# A helical minibinder against an ArnR1-like winged helix protein

The starting design is an 83-residue minibinder that lays two helices against a largely helical surface of an ArnR1-like winged helix-turn-helix domain-containing protein from Thermoplasmata. Every statement about binding here comes from a computed assessment of a predicted structure, and nothing is measured.

Target sequence: MKNRRTQYEIYWEILTLCKNPKSYTKIINHCNLNSKIGTPYLSFLLEKKYLILLEDKTGSQYQTTEDAHVFLSLFSKMYKELFNKYASSK

Starting design: SSSLHRFAFYMMKDIIRRLRRMIRKAAKKAGDDPEGKKKVEKIKAVARRIIKLQKKAAKLMDPEIRKEAEKAIKEFEEFLEAV

The two are predicted to dock like this:
Amino acid sequence: MKNRRTQYEIYWEILTLCKNPKSYTKIINHCNLNSKIGTPYLSFLLEKKYLILLEDKTGSQYQTTEDAHVFLSLFSKMYKELFNKYASSK
Amino acid sequence: SSSLHRFAFYMMKDIIRRLRRMIRKAAKKAGDDPEGKKKVEKIKAVARRIIKLQKKAAKLMDPEIRKEAEKAIKEFEEFLEAV
Repeated sequence: MKNRRTQYEIYWEILTLCKNPKSYTKIINHCNLNSKIGTPYLSFLLEKKYLILLEDKTGSQYQTTEDAHVFLSLFSKMYKELFNKYASSK
Repeated sequence: SSSLHRFAFYMMKDIIRRLRRMIRKAAKKAGDDPEGKKKVEKIKAVARRIIKLQKKAAKLMDPEIRKEAEKAIKEFEEFLEAV
């Protein structure tokens, strides 16, 4: 799987980014997605309640649920180790 | 929460699979080259640090899922010793 993120790496990126609320556009841009790919990922995370949708006057924002934060902290450390330049030998 | 723990377990397995691929690829490229072997050992050291984190995550999982996670971690540890 050269040069491509797995679906779980994409889930991790979205959930980590949304620890603080983010708009749909910021999620798509930061995670290097498009609406065709990004919308199904967000729908899944909402359905499983790993994200919640916050509505206000300025629009919708997505936020990672508190229940996920402890696992995300550990997985963020794991992915940091995994993508370290020295570990990948790329 | 049980659904969350199952999802976390799948994330754990995804990381293990990527590390297995990285280590096998590095070992094949290294052959008997001492510098290549040093790179393999560096990746194995990274994998051992990740295993420590995976053990912490497993302890937070429901008992049934924790057993599955600990088994996957043990099998990965055995892989690291064999390579």

On the binder's first helix, S3 hydrogen-bonds to target Y50, while L4, F7, A8, M11 and I15 cover a surface rich in aromatic rings, including target Y8, W12, F71 and F75. Farther along, binder R18 forms a salt bridge with target E9. The second helix runs past target V70, F71, L74 and M78, and its R49 pairs with target E81.

1. Following H5Y, the binder is predicted to hold the target less tightly. Tyrosine rests against target F71, as histidine does. Elsewhere, binder M11 reaches target Y79 and binder D14 stops packing against target T6. The larger ring finds no new partner, but these contacts do not clearly explain the loss. H5 stays.

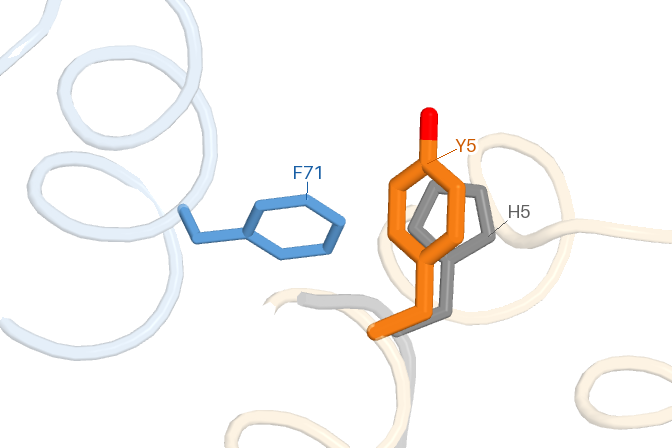
H5Y beside target F71, with the old side chain in gray, the new one in orange and target residues in blue. Each close-up shows one of several predicted models, with close polar atoms joined by dashes; a bond that most other predictions lack is treated as absent in the text.

2. I15L leaves predicted binding about the same. Isoleucine touches target F75, M78 and Y79; leucine, branched one carbon farther out, keeps only the last two. Binder A8 also loses F75. Either aliphatic shape appears acceptable here, and the change is not adopted.

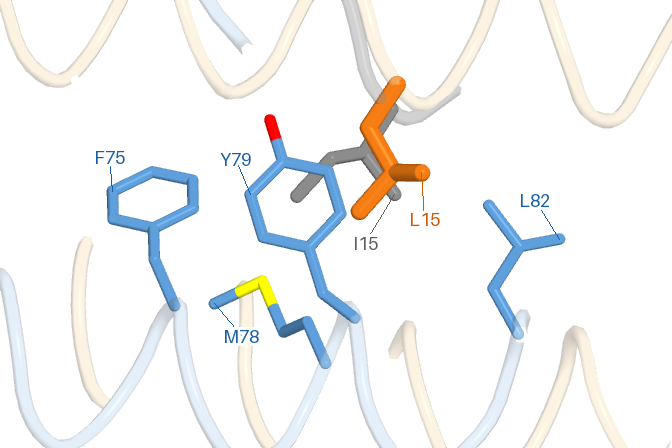
I15L with target F75, M78, Y79 and L82.

3. According to the structural model, L60I has little effect on binding. Both residues sit on the second helix against target V70 and F71, suggesting that this nonpolar patch accepts either branching pattern. L60 remains.

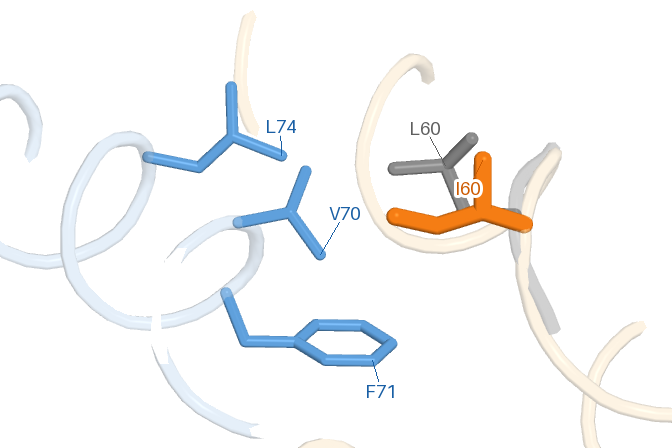
L60I with target V70, F71 and L74.

4. When Y10A, R18K and I43L together are set against the best design so far, the predicted advantage goes to the variant. Alanine at 10 still touches target Y8. Lysine at 18 keeps the E9 salt bridge and the contact with target L82, but lacks arginine's hydrogen bond to the backbone of target R4. Position 43 goes from grazing target A87 to having no steady partner. The contacts do not account for the gain, and no single change can claim it. All three are carried forward.

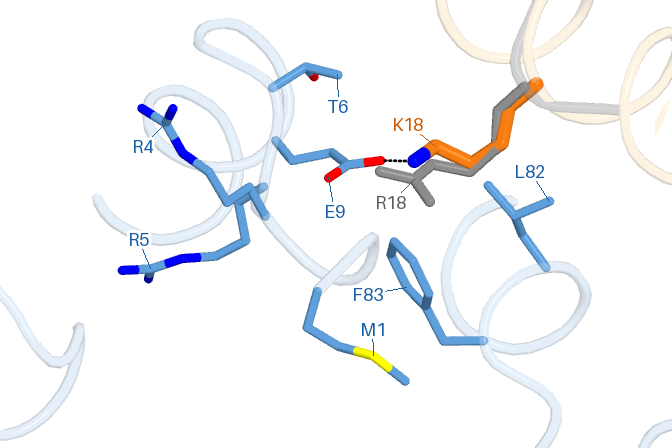
R18K with nearby target residues, including R4, E9, L82 and F83.

5. With L53A, the binder is expected to bind about as tightly as the best design so far. Shortening this second-helix side chain gives up target K77 but preserves M78, while binder M11 gains target Y79. Leucine's extra reach seems dispensable, though with no gain from removing it, L53 stays.

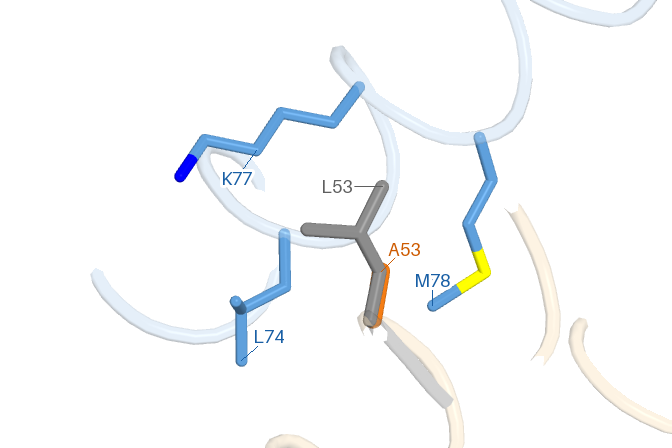
L53A with target L74, K77 and M78.

6. K39A makes no appreciable difference to computed binding. The lysine only brushes target S89, and alanine has no lasting contact, as expected at the margin of an interface. Binder A57 also loses touch with target F71. The change is set aside.

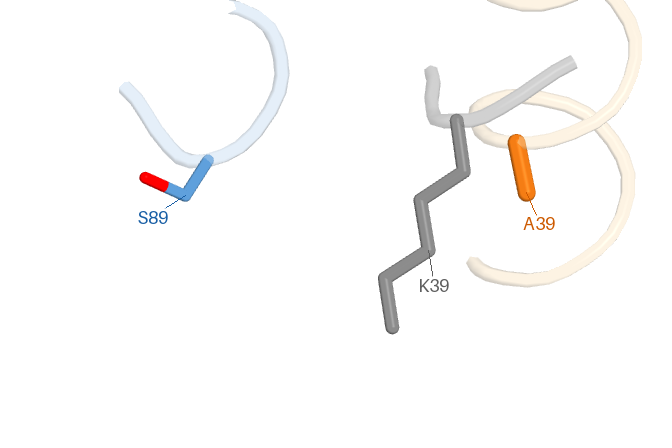
K39A near target S89.

7. In the structural model, combining M11Y, L19W and Q54L decreases binding. Tyrosine at 11 adds target E9 to methionine's partners Y8, W12 and F75, while positions 19 and 54 keep target L82 and M78, respectively. Binder F7 and A8 gain contacts, but binder L4, M12 and I15 lose target F71, F75 and M78, respectively. The added bulk may shift the first helix, although the cause cannot be assigned to one change. None is kept.

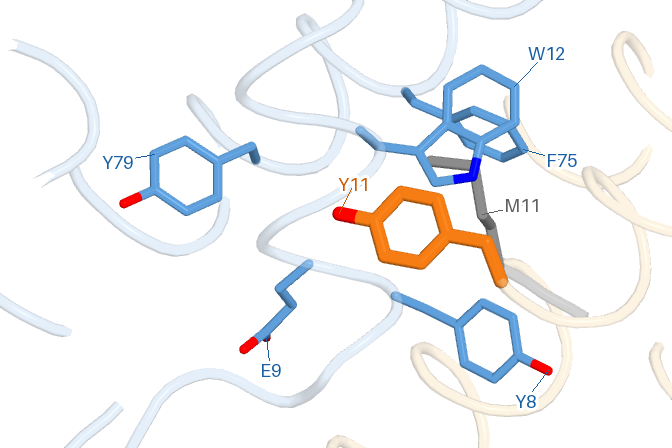
M11Y with target Y8, E9, W12, F75 and Y79.

8. Q54M against the best design so far is a predicted tie. Glutamine and methionine both lie against target M78, so replacing the polar amide with a nonpolar thioether brings no evident benefit. Q54 is retained.

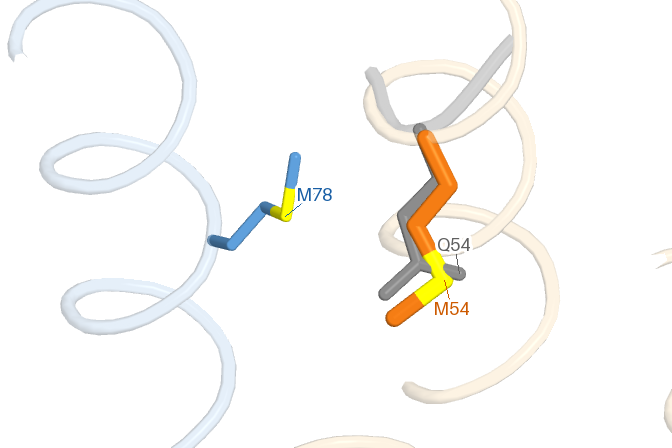
Q54M beside target M78.

9. Following I15L, now made alongside A10, K18 and L43, the binder is predicted to bind more tightly. Of isoleucine's partners, target F75, M78 and Y79, leucine keeps only M78. Binder A8 loses F75, and binder L19 loses target L82. These losses do not explain the improvement. Since the same change is neutral in variant 2, its value seems to depend on the surrounding sequence. L15 is carried forward.

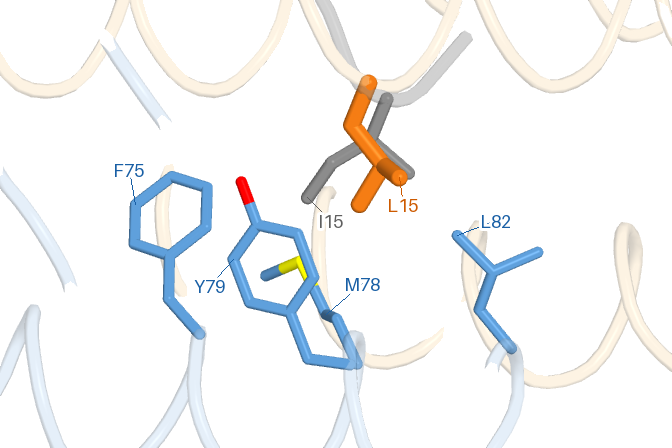
I15L with target F75, M78, Y79 and L82.

10. K18R weakens predicted binding. Both residues form the salt bridge with target E9, but lysine also packs against target L82 and F83, and arginine here does not. Charge alone is apparently insufficient: lysine's slim hydrocarbon stem may fit this site better. K18 stays, and the result suggests that R18K contributes to the gain in variant 4.

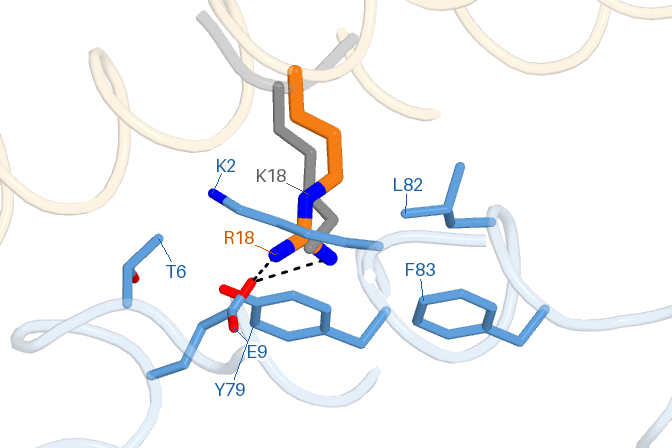
K18R with nearby target residues, including E9, L82 and F83.

11. According to the model, A8R sharply decreases binding. Arginine keeps alanine's contact with target F71 and adds a hydrogen bond to the backbone of target D67. However, binder S3 loses a hydrogen bond to target Y50, and binder L4 and H5 lose target A68 and F71, respectively. A long, charged side chain on this aromatic surface probably unseats the start of the helix. The change is discarded.

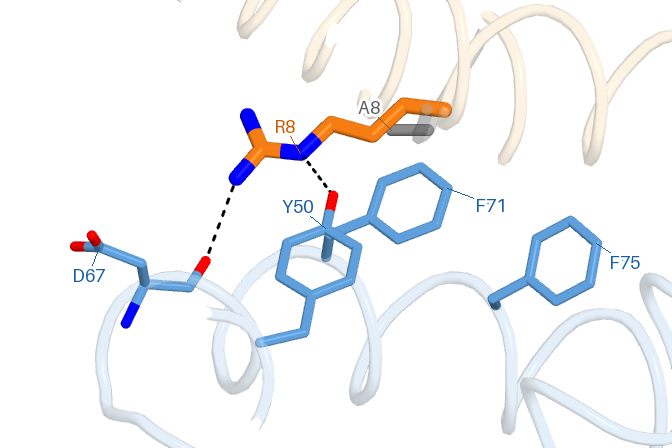
A8R with target Y50, D67, F71 and F75.

12. Between K18Y and the best design so far, the latter has a large predicted advantage. Tyrosine still meets target L82, but loses F83 and cannot form a salt bridge with E9. Hydrogen bonds from binder S3 to target Y50 and from binder D14 to target T6 also go, as does the packing of binder F7 on Y50. The charge pair may help position the whole helix. K18 is kept.

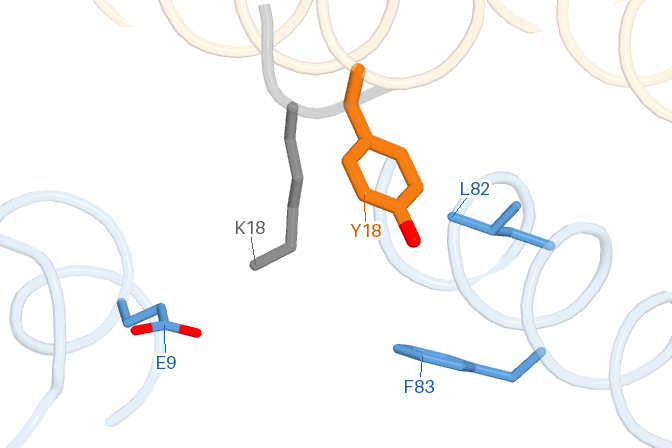
K18Y with target E9, L82 and F83.

13. After A8I, the binder is expected to grip the target more tightly. Isoleucine touches target F71, as alanine does, but plausibly covers more of the ring without introducing arginine's charge. Binder L15 regains target Y79, while binder M12 and M61 lose their packing on target F75 and F71, respectively. I8 joins the best design so far.

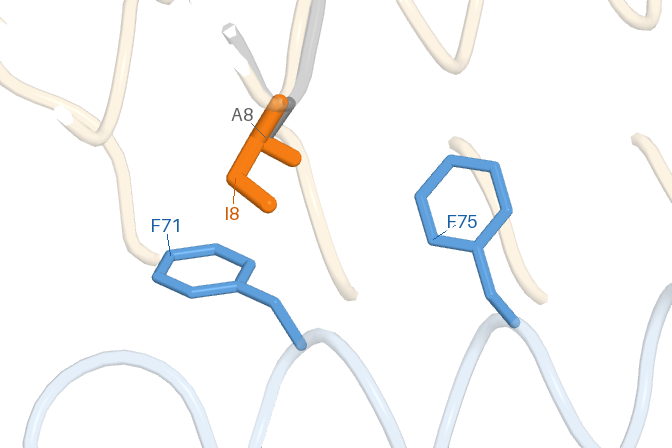
A8I with target F71 and F75.

14. M12W, L53Y and K56I together weaken modelled binding. Tryptophan at 12 packs against target F75, which methionine only skims. Position 53 keeps target K77 and M78, and position 56 keeps target L74. Among other shifts, binder K18 loses target L82 and binder A57 loses target F71. The larger rings may disturb the fit of their neighbors, but the three effects cannot be separated. None is adopted.

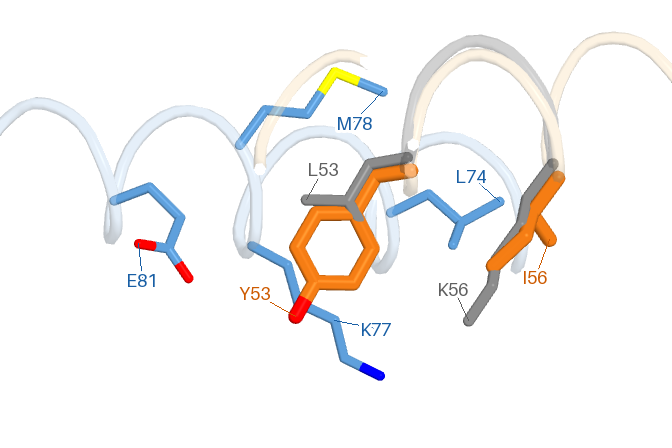
L53Y and K56I with target L74, K77, M78 and E81.

15. In the model, H5I, K18L and L53A together greatly reduce binding. The original residues touch target F71 (from H5), E9 and L82 (from K18), and K77 and M78 (from L53). The variant cannot be placed reliably on the target, so its contacts are unknown. Since L53A is tolerated in variant 5 and K18Y is costly, losing the lysine's charge is a plausible cause, though H5I is not tested alone. The variant is dropped.

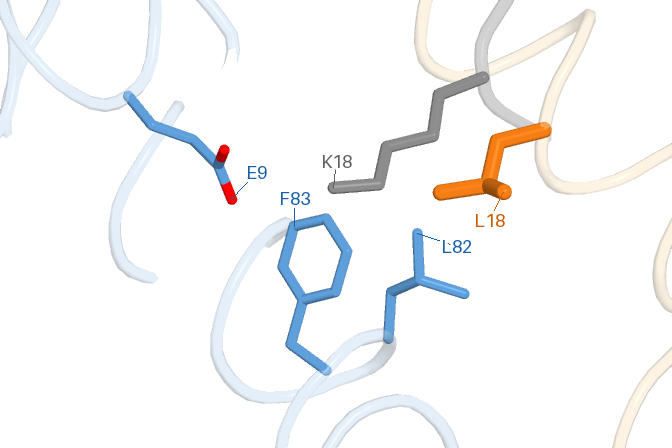
K18L with target E9, L82 and F83.

16. K56E and the best design so far are about level in predicted binding. Glutamate lies against target L74 just as lysine does, and binder M12 and M61 recover target F75 and F71, respectively. The contact probably uses the side chain's hydrocarbon stem, leaving the terminal charge unimportant. K56 stays.

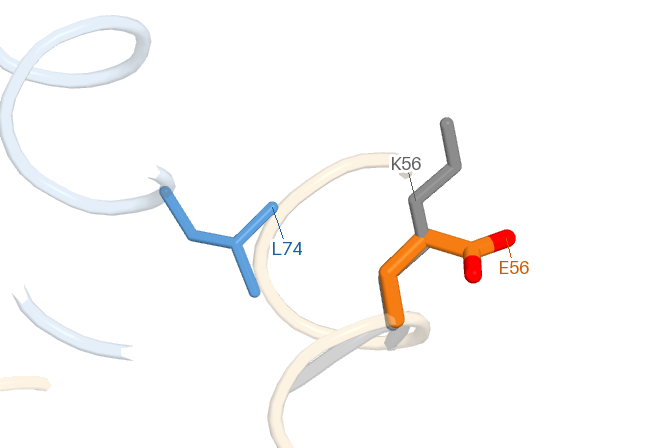
K56E beside target L74.

17. Following K42E, the binder is predicted to bind much as before. Lysine lies barely within reach of target K85, and glutamate makes no steady contact, so the opposite charges yield no salt bridge. K42 remains.

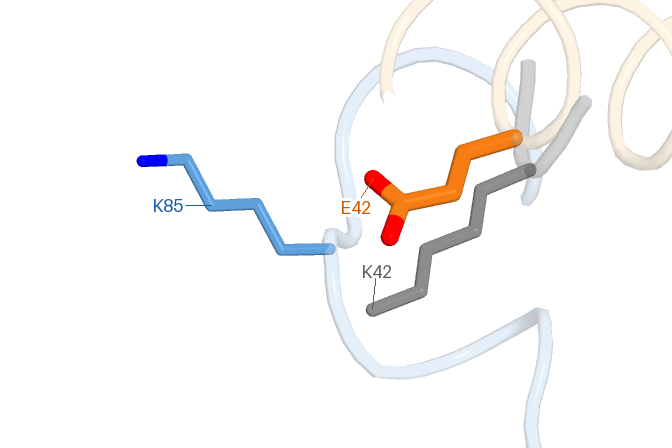
K42E near target K85.

The best design overall is variant 13, which carries A8I, Y10A, I15L, R18K and I43L. It is predicted to bind far better than the starting design, with a confidently modelled interface.

Final design: SSSLHRFIFAMMKDLIRKLRRMIRKAAKKAGDDPEGKKKVEKLKAVARRIIKLQKKAAKLMDPEIRKEAEKAIKEFEEFLEAV

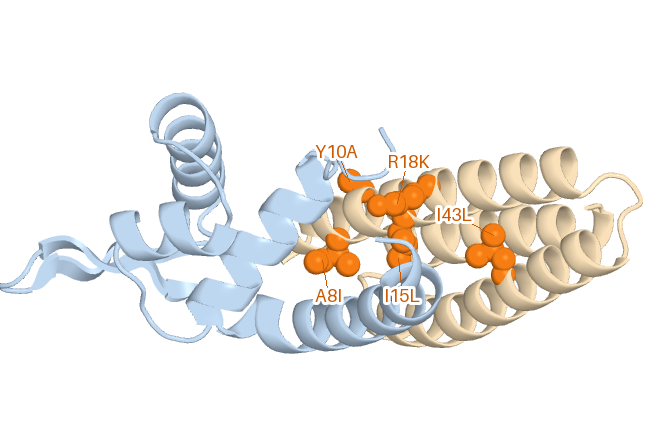
The final complex, with the target in pale blue, the binder in pale orange and the side chains that differ from the start as orange spheres.

The predictions favor a binder whose first helix fits the target's nonpolar surface closely. Position 8 does best with isoleucine against target F71, and position 15, in the later sequence, with leucine against target M78 and Y79. Position 18 favors lysine, which pairs with target E9 while lying along L82. Histidine is preferred to tyrosine at 5, and alanine suffices at 10. Binder S3, L4, F7, M11 and D14 also carry the interface, as do R49 and I50 on the second helix, though none is tested alone.

The second helix is more permissive: the single changes tried at 53, 54, 56 and 60, and at the peripheral 39 and 42, barely alter predicted binding. The predictions argue against arginine at 8, against arginine or an uncharged residue at 18, and against adding several bulky side chains at once.